# Side-chain changes in a minibinder against a dinitrogenase iron-molybdenum cofactor biosynthesis domain-containing protein

Target, from Planctomycetota: MKIAVTSTGKTSDSQVDQRFGRAAYFIIVDTETMDFSAIENENVAAAGGAGISSAKAVIDACAEVVLTGNCGPNAERTLSVAGVKLYTGVAGTVSEAIELFRNGNLAEAGGPNVQSRFGTGN

Starting binder: MSELVKKVIKLIYKRMKKNPNFKPRTFEKFVELVEELAELDPELLREFLEEIEKEGSTTFADLIVWIIRFLAAAKKARKDDDDDDDDDDDD

Folding the sequences together gives this model.
């Protein structure tokens, strides 16, 4: 599975970037191999539409999951339509965020009215 | 326009079913976007159809990005009198 994490730097020790569309980097992690790669975000200085363009970049990178701080409504909608799961409010380092996700300790971002996280609970 | 929406949906479906990641829920969400654009600005939906017809090999990701950009443009035009910014950036 591939996870995209917004990052202030190129490494997994970098902090999660709190901005999805204008994050400095996307760290792409293959959770089967734990291989990391960094994509420099070309949308940091975009005049507008950075969230949509950044969503495209992570979809093109074949990410199935996004971990980030904040995400705008158009970016969220783009990811949702593409079937990419979005986790917001994520802090700490990229490696810490990935471990929280793998341990099931992150809640998927709901739109304004998420009614159930998993349908039937534990 | 019912006929325009049908043409767009047909073309999108043909391209989506070639995609191994095809999900019926994703297609339903895309249809909702097409219907929303048709309601907001049918001429922009016509432009969208023309673009996807020209780009015969457009990926599903590209189609999603394009429709959302067209919707954002349609909404911005309706807000021109009072709105200097749209919230398509995450902060």
């Amino acid at each position: 599975m591939k996870i995209a994490v917004t990052s202030t730097g190129k490494t997994s020790d970098s902090q999660v970037d709190q901005r999805f569309g204008r994050a400095a980097y996307f760290i792409i992690v293959d959770t089967e191999t734990m291989d990391f790669s960094a994509i420099e975000n070309e949308n940091v200085a975009a005049a507008g539409g950075a969230g949509i363009s950044s969503a495209k970049a992570v979809i093109d990178a074949c990410a199935e999951v996004v971990l980030t701080g904040n995400c705008g409504p158009n970016a969220e909608r783009t990811l949702s339509v593409a079937g990419v799961k979005l986790y917001t409010g994520v802090a700490g380092t990229v490696s810490e965020a990935i471990e929280l996700f793998r341990n099931g300790n992150l809640a998927e971002a709901g739109g304004p009215n998420v009614q159930s996280r998993f349908g039937t609970g534990n | 326009m019912s006929e325009l929406v049908k043409k767009v949906i047909k073309l999108i479906y043909k391209r989506m079913k070639k995609n191994p990641n095809f999900k019926p829920r994703t297609f339903e969400k895309f249809v909702e976007l097409v219907e929303e654009l048709a309601e907001l600005d049918p001429e922009l939906l016509r432009e969208f159809l023309e673009e996807i017809e020209k780009e015969g090999s457009t990926t599903f990701a590209d189609l999603i990005v394009w429709i959302i950009r067209f919707l954002a443009a349609a909404k911005k035009a309706r807000k021109d009198d009072d709105d200097d910014d749209d919230d398509d950036d995450d902060d």

All structures and outcomes were computed, and none was confirmed by experiment.

## I68->V

I68->V was predicted to be neutral for binding relative to the parent, the best design so far (here the starting binder). In binder helix 4, I68 lay against target I52, N74, R77 and T78. Valine, shorter by one carbon, lost R77 but kept the others in a shifted pose, suggesting that either branched hydrophobic residue could serve. The parent was retained.

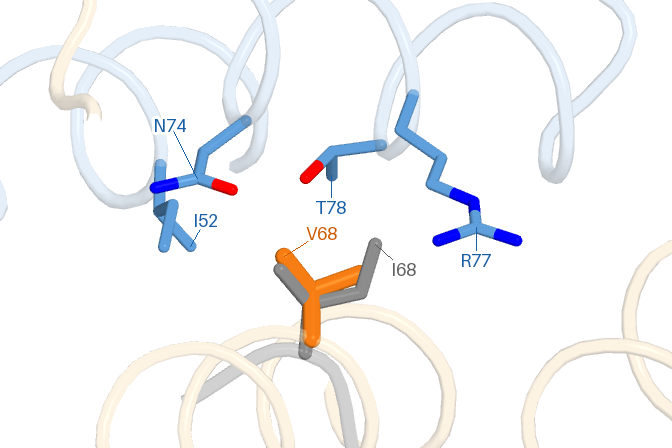
I68->V beside target I52, N74, R77 and T78, with the old side chain gray, the new one orange and target residues blue. The close-ups each come from a single predicted structure, whose polar contacts are dashed; the description keeps to bonds found in a majority of the models.

## A61->S + L71->V + D91->Q

In the A61->S + L71->V + D91->Q variant, predicted recognition of the target was better. In helix 4, A61 had rested on target I59, whereas serine met K56 and hydrogen-bonded to D60. Position 71 only grazed target R77 with either side chain. At the binder's C-terminus, glutamine replaced marginal contacts with packing against target N70 and a backbone hydrogen bond to G72. Either new hydrogen bond may have helped, but the changes were not separated. This variant became the parent.

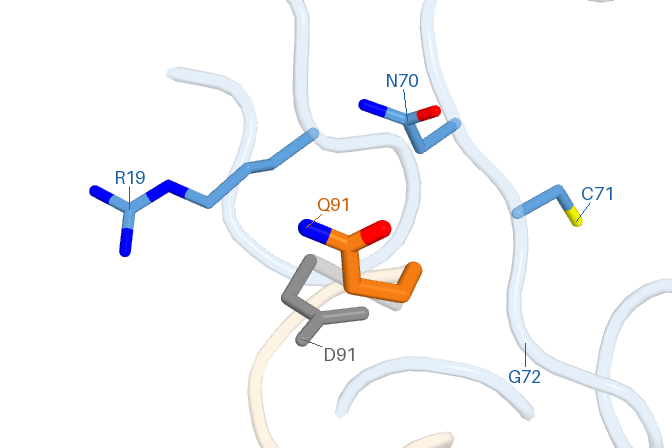
D91->Q with target R19, N70, C71 and G72.

## V65->A + I68->V + A72->S

Variant V65->A + I68->V + A72->S left predicted affinity about level. In helix 4, A65 kept target K56 but lost I52, V68 traded target R77 for N74, and S72 hydrogen-bonded to N74. The pose shifted, with binder D62 settling against target K56 and binder D90 leaving target R19. Gains and losses may have offset one another, and nothing was carried forward.

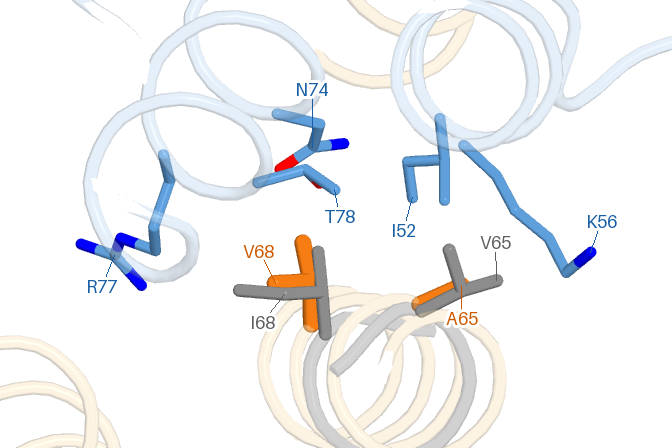
I68->V and V65->A with target I52, K56, N74, R77 and T78.

## K75->E

K75->E was expected to make little difference to binding. K75, in helix 4, had placed a positive charge near target R77. Glutamate removed that pairing but found no stable partner, while in the binder's tail D88 gained target R22 and D90 lost R19. The repulsion was perhaps weak, as it can be between flexible, solvated side chains. The parent stood.

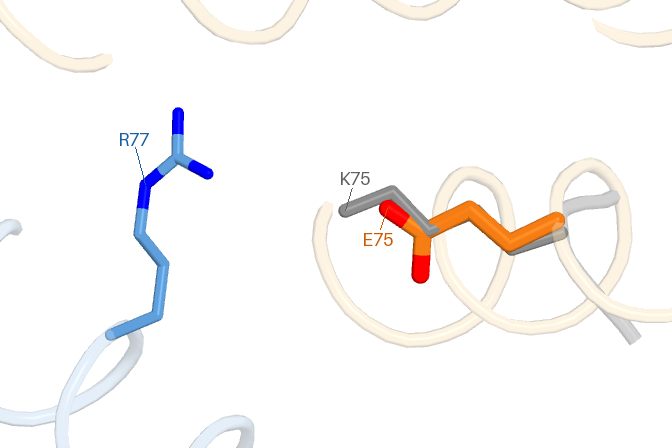
K75->E with target R77.

## D86->A

In the D86->A variant, modelled recognition of the target was intact. D86, in the binder's acidic tail, had only brushed target G72 and P73, and alanine made no lasting contact. Binder D90 again lost target R19. The carboxylate at 86 appeared dispensable, but the change was not kept.

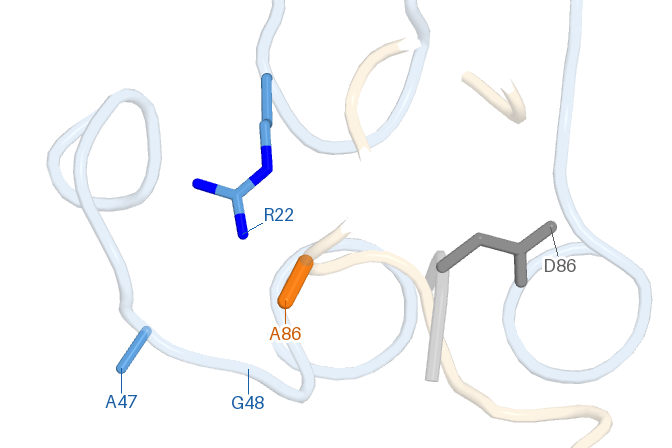
D86->A with target R22, A47 and G48, the old binder overlaid on the new pose.

## E35->R + R78->A

Variant E35->R + R78->A roughly matched the parent in predicted affinity. Neither position 35 in helix 2 nor position 78 in helix 4 engaged the target before or after, which probably explained the tolerance of altered charge. Binder D90 left target R19 here too, with no evident cost. Neither change was adopted.

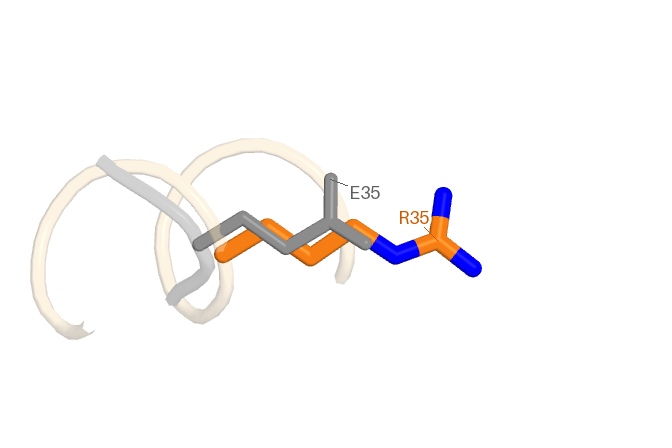
E35->R, with no target residue close enough to be drawn.

## V65->A + W66->E

V65->A + W66->E was predicted to benefit binding. Alanine at 65 again gave up target I52 and kept K56, and binder D62 added packing against K56. Neighboring position 66 made no steady target contact as tryptophan or glutamate. The smaller residue may have let helix 4 settle against K56, but the same contacts had appeared in the neutral triple variant containing V65->A, so they did not fully explain the gain. Both changes entered the parent.

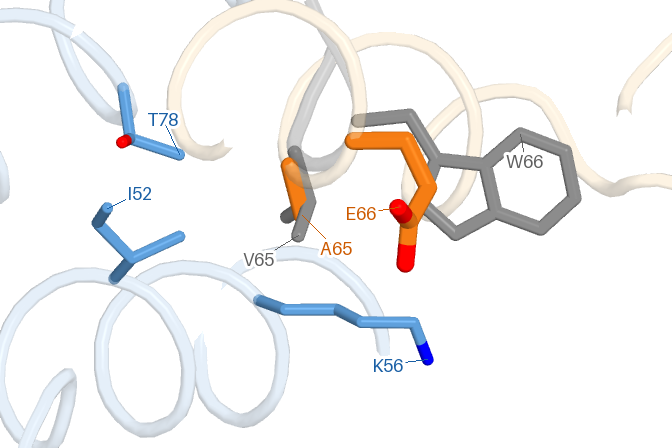
V65->A and W66->E with target I52, K56 and T78.

## E36->F + S61->Y + A65->G

In the E36->F + S61->Y + A65->G variant, predicted recognition was far poorer, and the binder could not be placed reliably on the target. In the parent, E36 of helix 2 formed a salt bridge with target R77, S61 contacted target I59 and D60, and A65 lay on target K56. Phenylalanine cannot form that bridge, tyrosine may have been too bulky, and glycine tends to destabilize helices. Any of these could have contributed, and the variant was discarded.

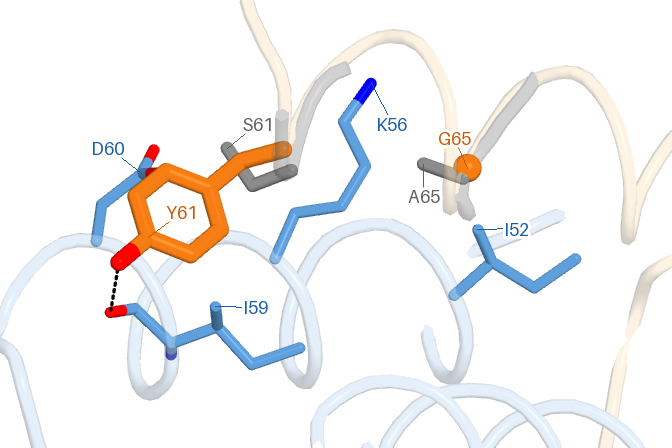
S61->Y and A65->G with target I52, K56, I59 and D60.

## R69->K + D86->Q

Variant R69->K + D86->Q showed no clear change in predicted affinity. In helix 4, lysine preserved the packing of R69 on target I52 but not its hydrogen bond to S53. Tail position 86 remained unengaged. Binder I68 and D88 gained target N74 and G72, respectively, and binder D89 formed a salt bridge with target R22, possibly compensating. The parent was unchanged.

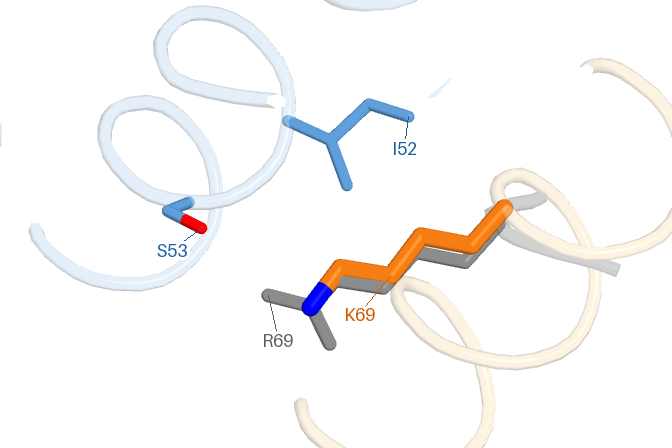
R69->K with target I52 and S53.

## F30->M

F30->M was computed to favor binding. F30, in helix 2, had made no steady target contact, whereas methionine packed against target V81. Binder S61 also gained contact with target K56. An aliphatic side chain probably reached the small hydrophobic surface of V81 more readily than the rigid ring had. M30 was carried forward.

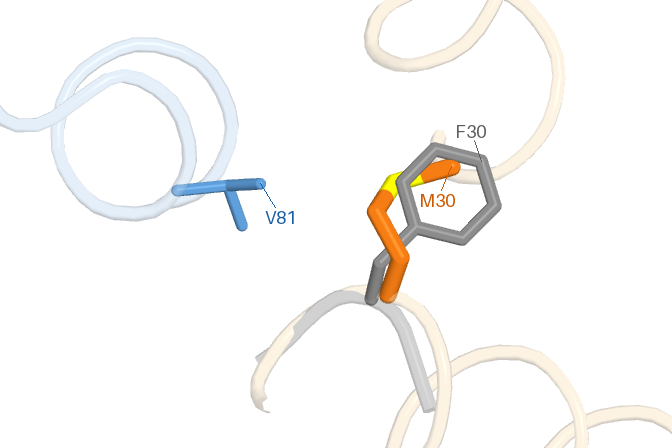
F30->M with target V81.

## M30->L + A72->S

In the M30->L + A72->S variant, predicted recognition was preserved. Leucine also packed on target V81, suggesting that the site needed aliphatic contact and not methionine specifically. In helix 4, S72 turned a glancing contact with target N74 into a hydrogen bond. The pair offered no advantage and was not kept.

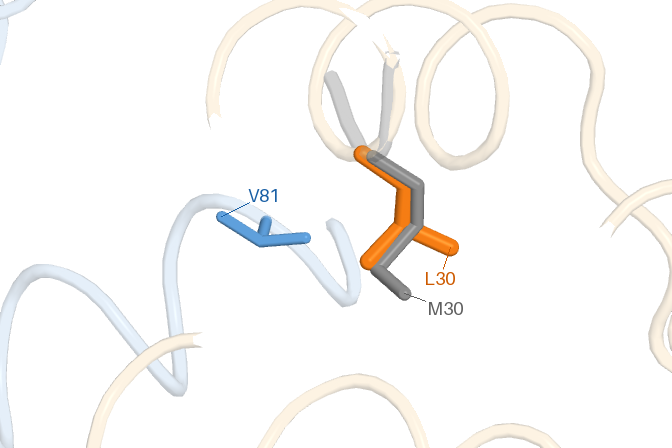
M30->L with target V81.

## K23->F + D87->S + D89->S

Variant K23->F + D87->S + D89->S was on a par with the parent in predicted affinity. At loop position 23, phenylalanine packed on target A82, which lysine had scarcely reached. In the tail, position 87 stayed peripheral and S89 gave up the salt bridge to target R22. Binder K29 also lost its hydrogen bond to the backbone of target S80. The added packing may have balanced these losses, and the parent was retained.

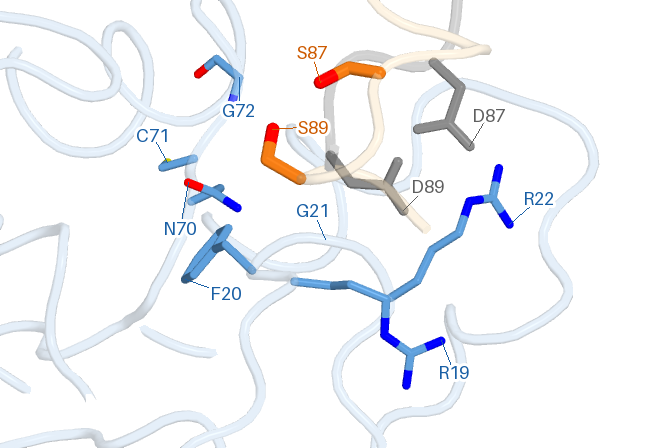
D89->S and D87->S with target R19, F20, G21, R22, N70, C71 and G72.

## K75->E

On the current parent, K75->E was again predicted to be neutral for binding. This time glutamate replaced the like-charge pairing with a salt bridge to target R77. Such a bridge may have added little because the cost of shedding water can offset the attraction. K75 remained.

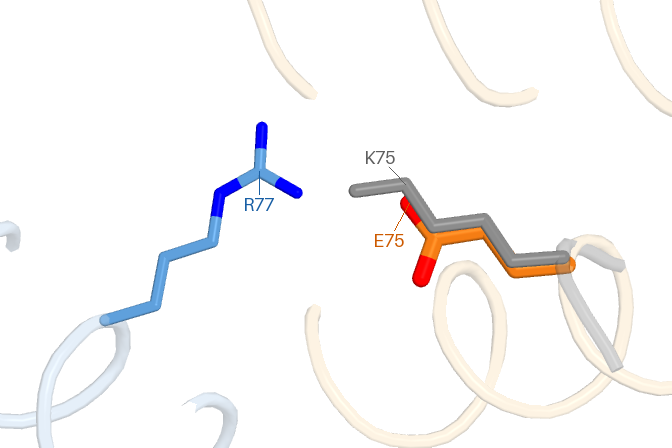
K75->E with target R77.

## K23->R

In the K23->R variant, modelled recognition was essentially unchanged. Lysine in this binder loop had skimmed target A82, and arginine skimmed A82 and G83. Neither target residue offered a charged partner, consistent with the lack of effect. The change was set aside.

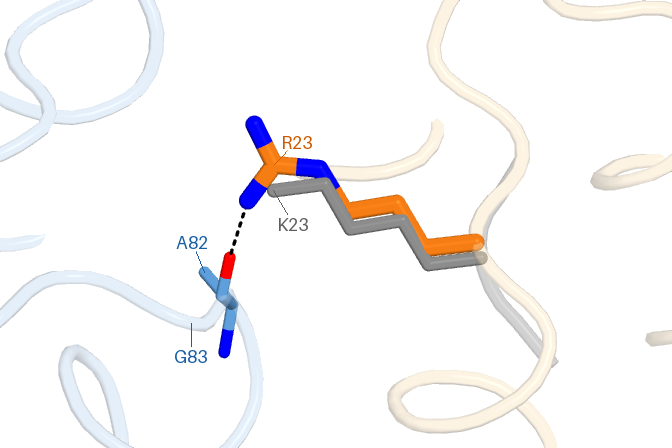
K23->R with target A82 and G83.

## Y13->R + F70->L

Variant Y13->R + F70->L gave a gain in predicted affinity. Neither position 13 in helix 1 nor position 70 in helix 4 held a target contact before or after, so the contacts did not explain the result. An indirect effect through the binder's own helix packing was possible. Both changes entered the parent.

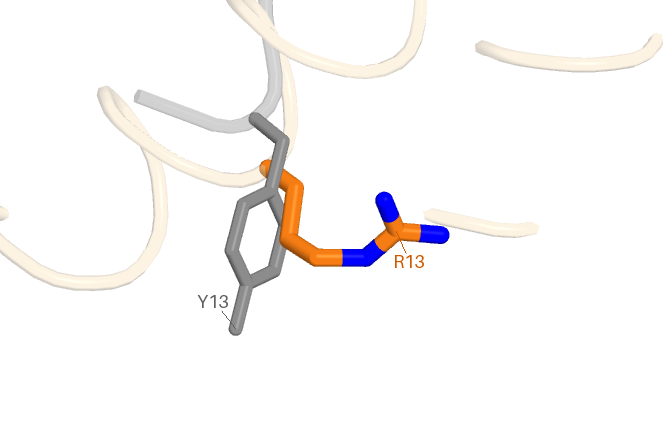
Y13->R, with no target residue close enough to be drawn.

## D41->S + I68->V

D41->S + I68->V was expected to leave binding much as it was. Loop position 41 did not engage the target with either residue. V68 kept target I52 and T78 and exchanged R77 for N74, supporting the earlier indication that isoleucine and valine were interchangeable here. The parent stood.

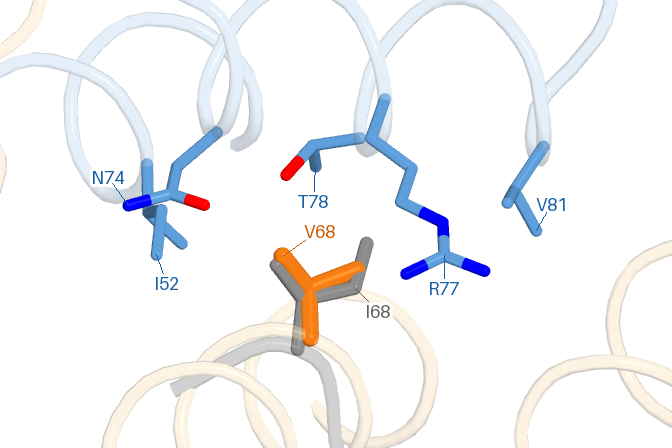
I68->V with target I52, N74, R77, T78 and V81.

## T26->W

In the T26->W variant, predicted recognition was much poorer. T26, in helix 2, had both packed on target V81 and hydrogen-bonded to its backbone. Tryptophan moved both interactions to target A82, and binder I68 gained target N74. The large loss despite these replacements suggested that a compact hydroxyl-bearing residue fitted against V81 in a way the bulky indole could not. T26 was retained.

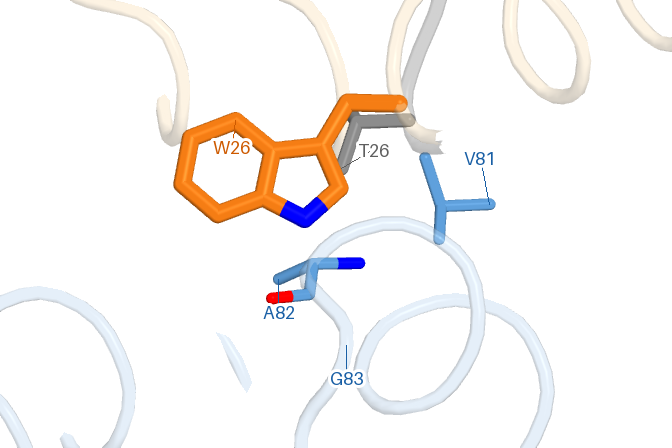
T26->W with target V81, A82 and G83.

## A72->S

Variant A72->S had about the same predicted affinity as the parent. Serine in helix 4 again hydrogen-bonded to target N74, which alanine had only grazed. Tested alone, this bond brought no clear benefit, perhaps because it merely replaced bonds to water. The change was not adopted.

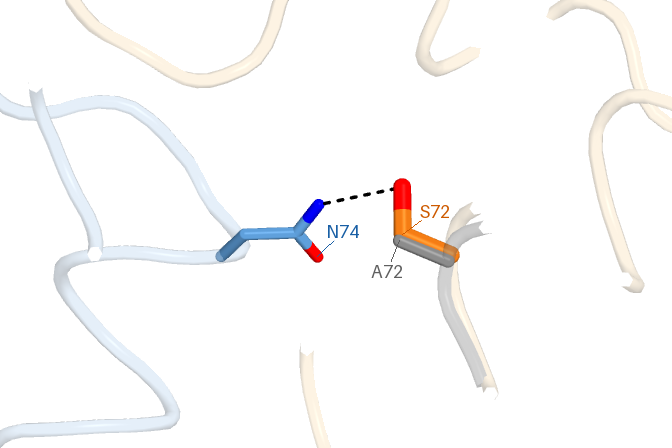
A72->S with target N74.

## S61->A + K75->S

S61->A + K75->S was predicted to be detrimental to binding. In helix 4, A61 lost the hydrogen bond to target D60 and rested on I59 instead, while S75 removed the like charge near target R77 and made no stable contact. Because replacing K75 with glutamate had been neutral, loss of the S61 hydroxyl was the likelier cause, although it was not isolated. The parent was retained.

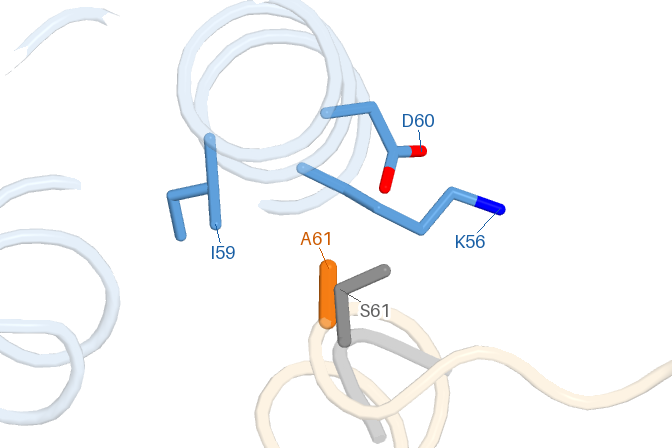
S61->A with target K56, I59 and D60.

## Final design and target preferences

The best design carried Y13->R + F30->M + A61->S + V65->A + W66->E + F70->L + L71->V + D91->Q. It was predicted to bind far better than the starting binder, with a confidently modelled interface.

Final binder: MSELVKKVIKLIRKRMKKNPNFKPRTFEKMVELVEELAELDPELLREFLEEIEKEGSTTFSDLIAEIIRLVAAAKKARKDDDDDDDDDDDQ

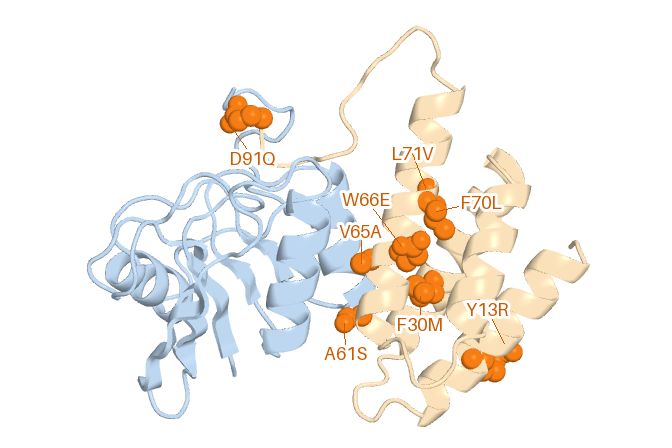
The final complex, with the target pale blue, the binder pale orange and side chains that differ from the start as orange spheres.

The predictions favored a binder whose helix 2 enclosed target V81, with a compact threonine at 26 bonding to the V81 backbone and an aliphatic methionine or leucine at 30. Binder K29 bonded to target S80, and binder L33 and E36 met target R77 through packing and a salt bridge, although none of these was varied alone.

Along helix 4, the favored arrangement placed serine at 61 against target D60, aspartate at 62 and alanine at 65 against target K56, and I64 on target V81 and A82. Evidence for 61 and 65 came only from combined changes, and 62 and 64 were never varied. Position 68 accepted isoleucine or valine over target I52 and T78, and position 69 accepted arginine or lysine against I52. The acidic tail reached target R19, G48, G49, G51 and N74, but tolerated the substitutions tried at 86, 87 and 89.

The predictions argued against tryptophan at 26, against combining aromatic residues at 36 and 61 with glycine at 65, and, less directly, against losing the hydroxyl at 61. Extra polar contacts from binder 72 to target N74 or from binder 75 to target R77 brought no clear predicted gain.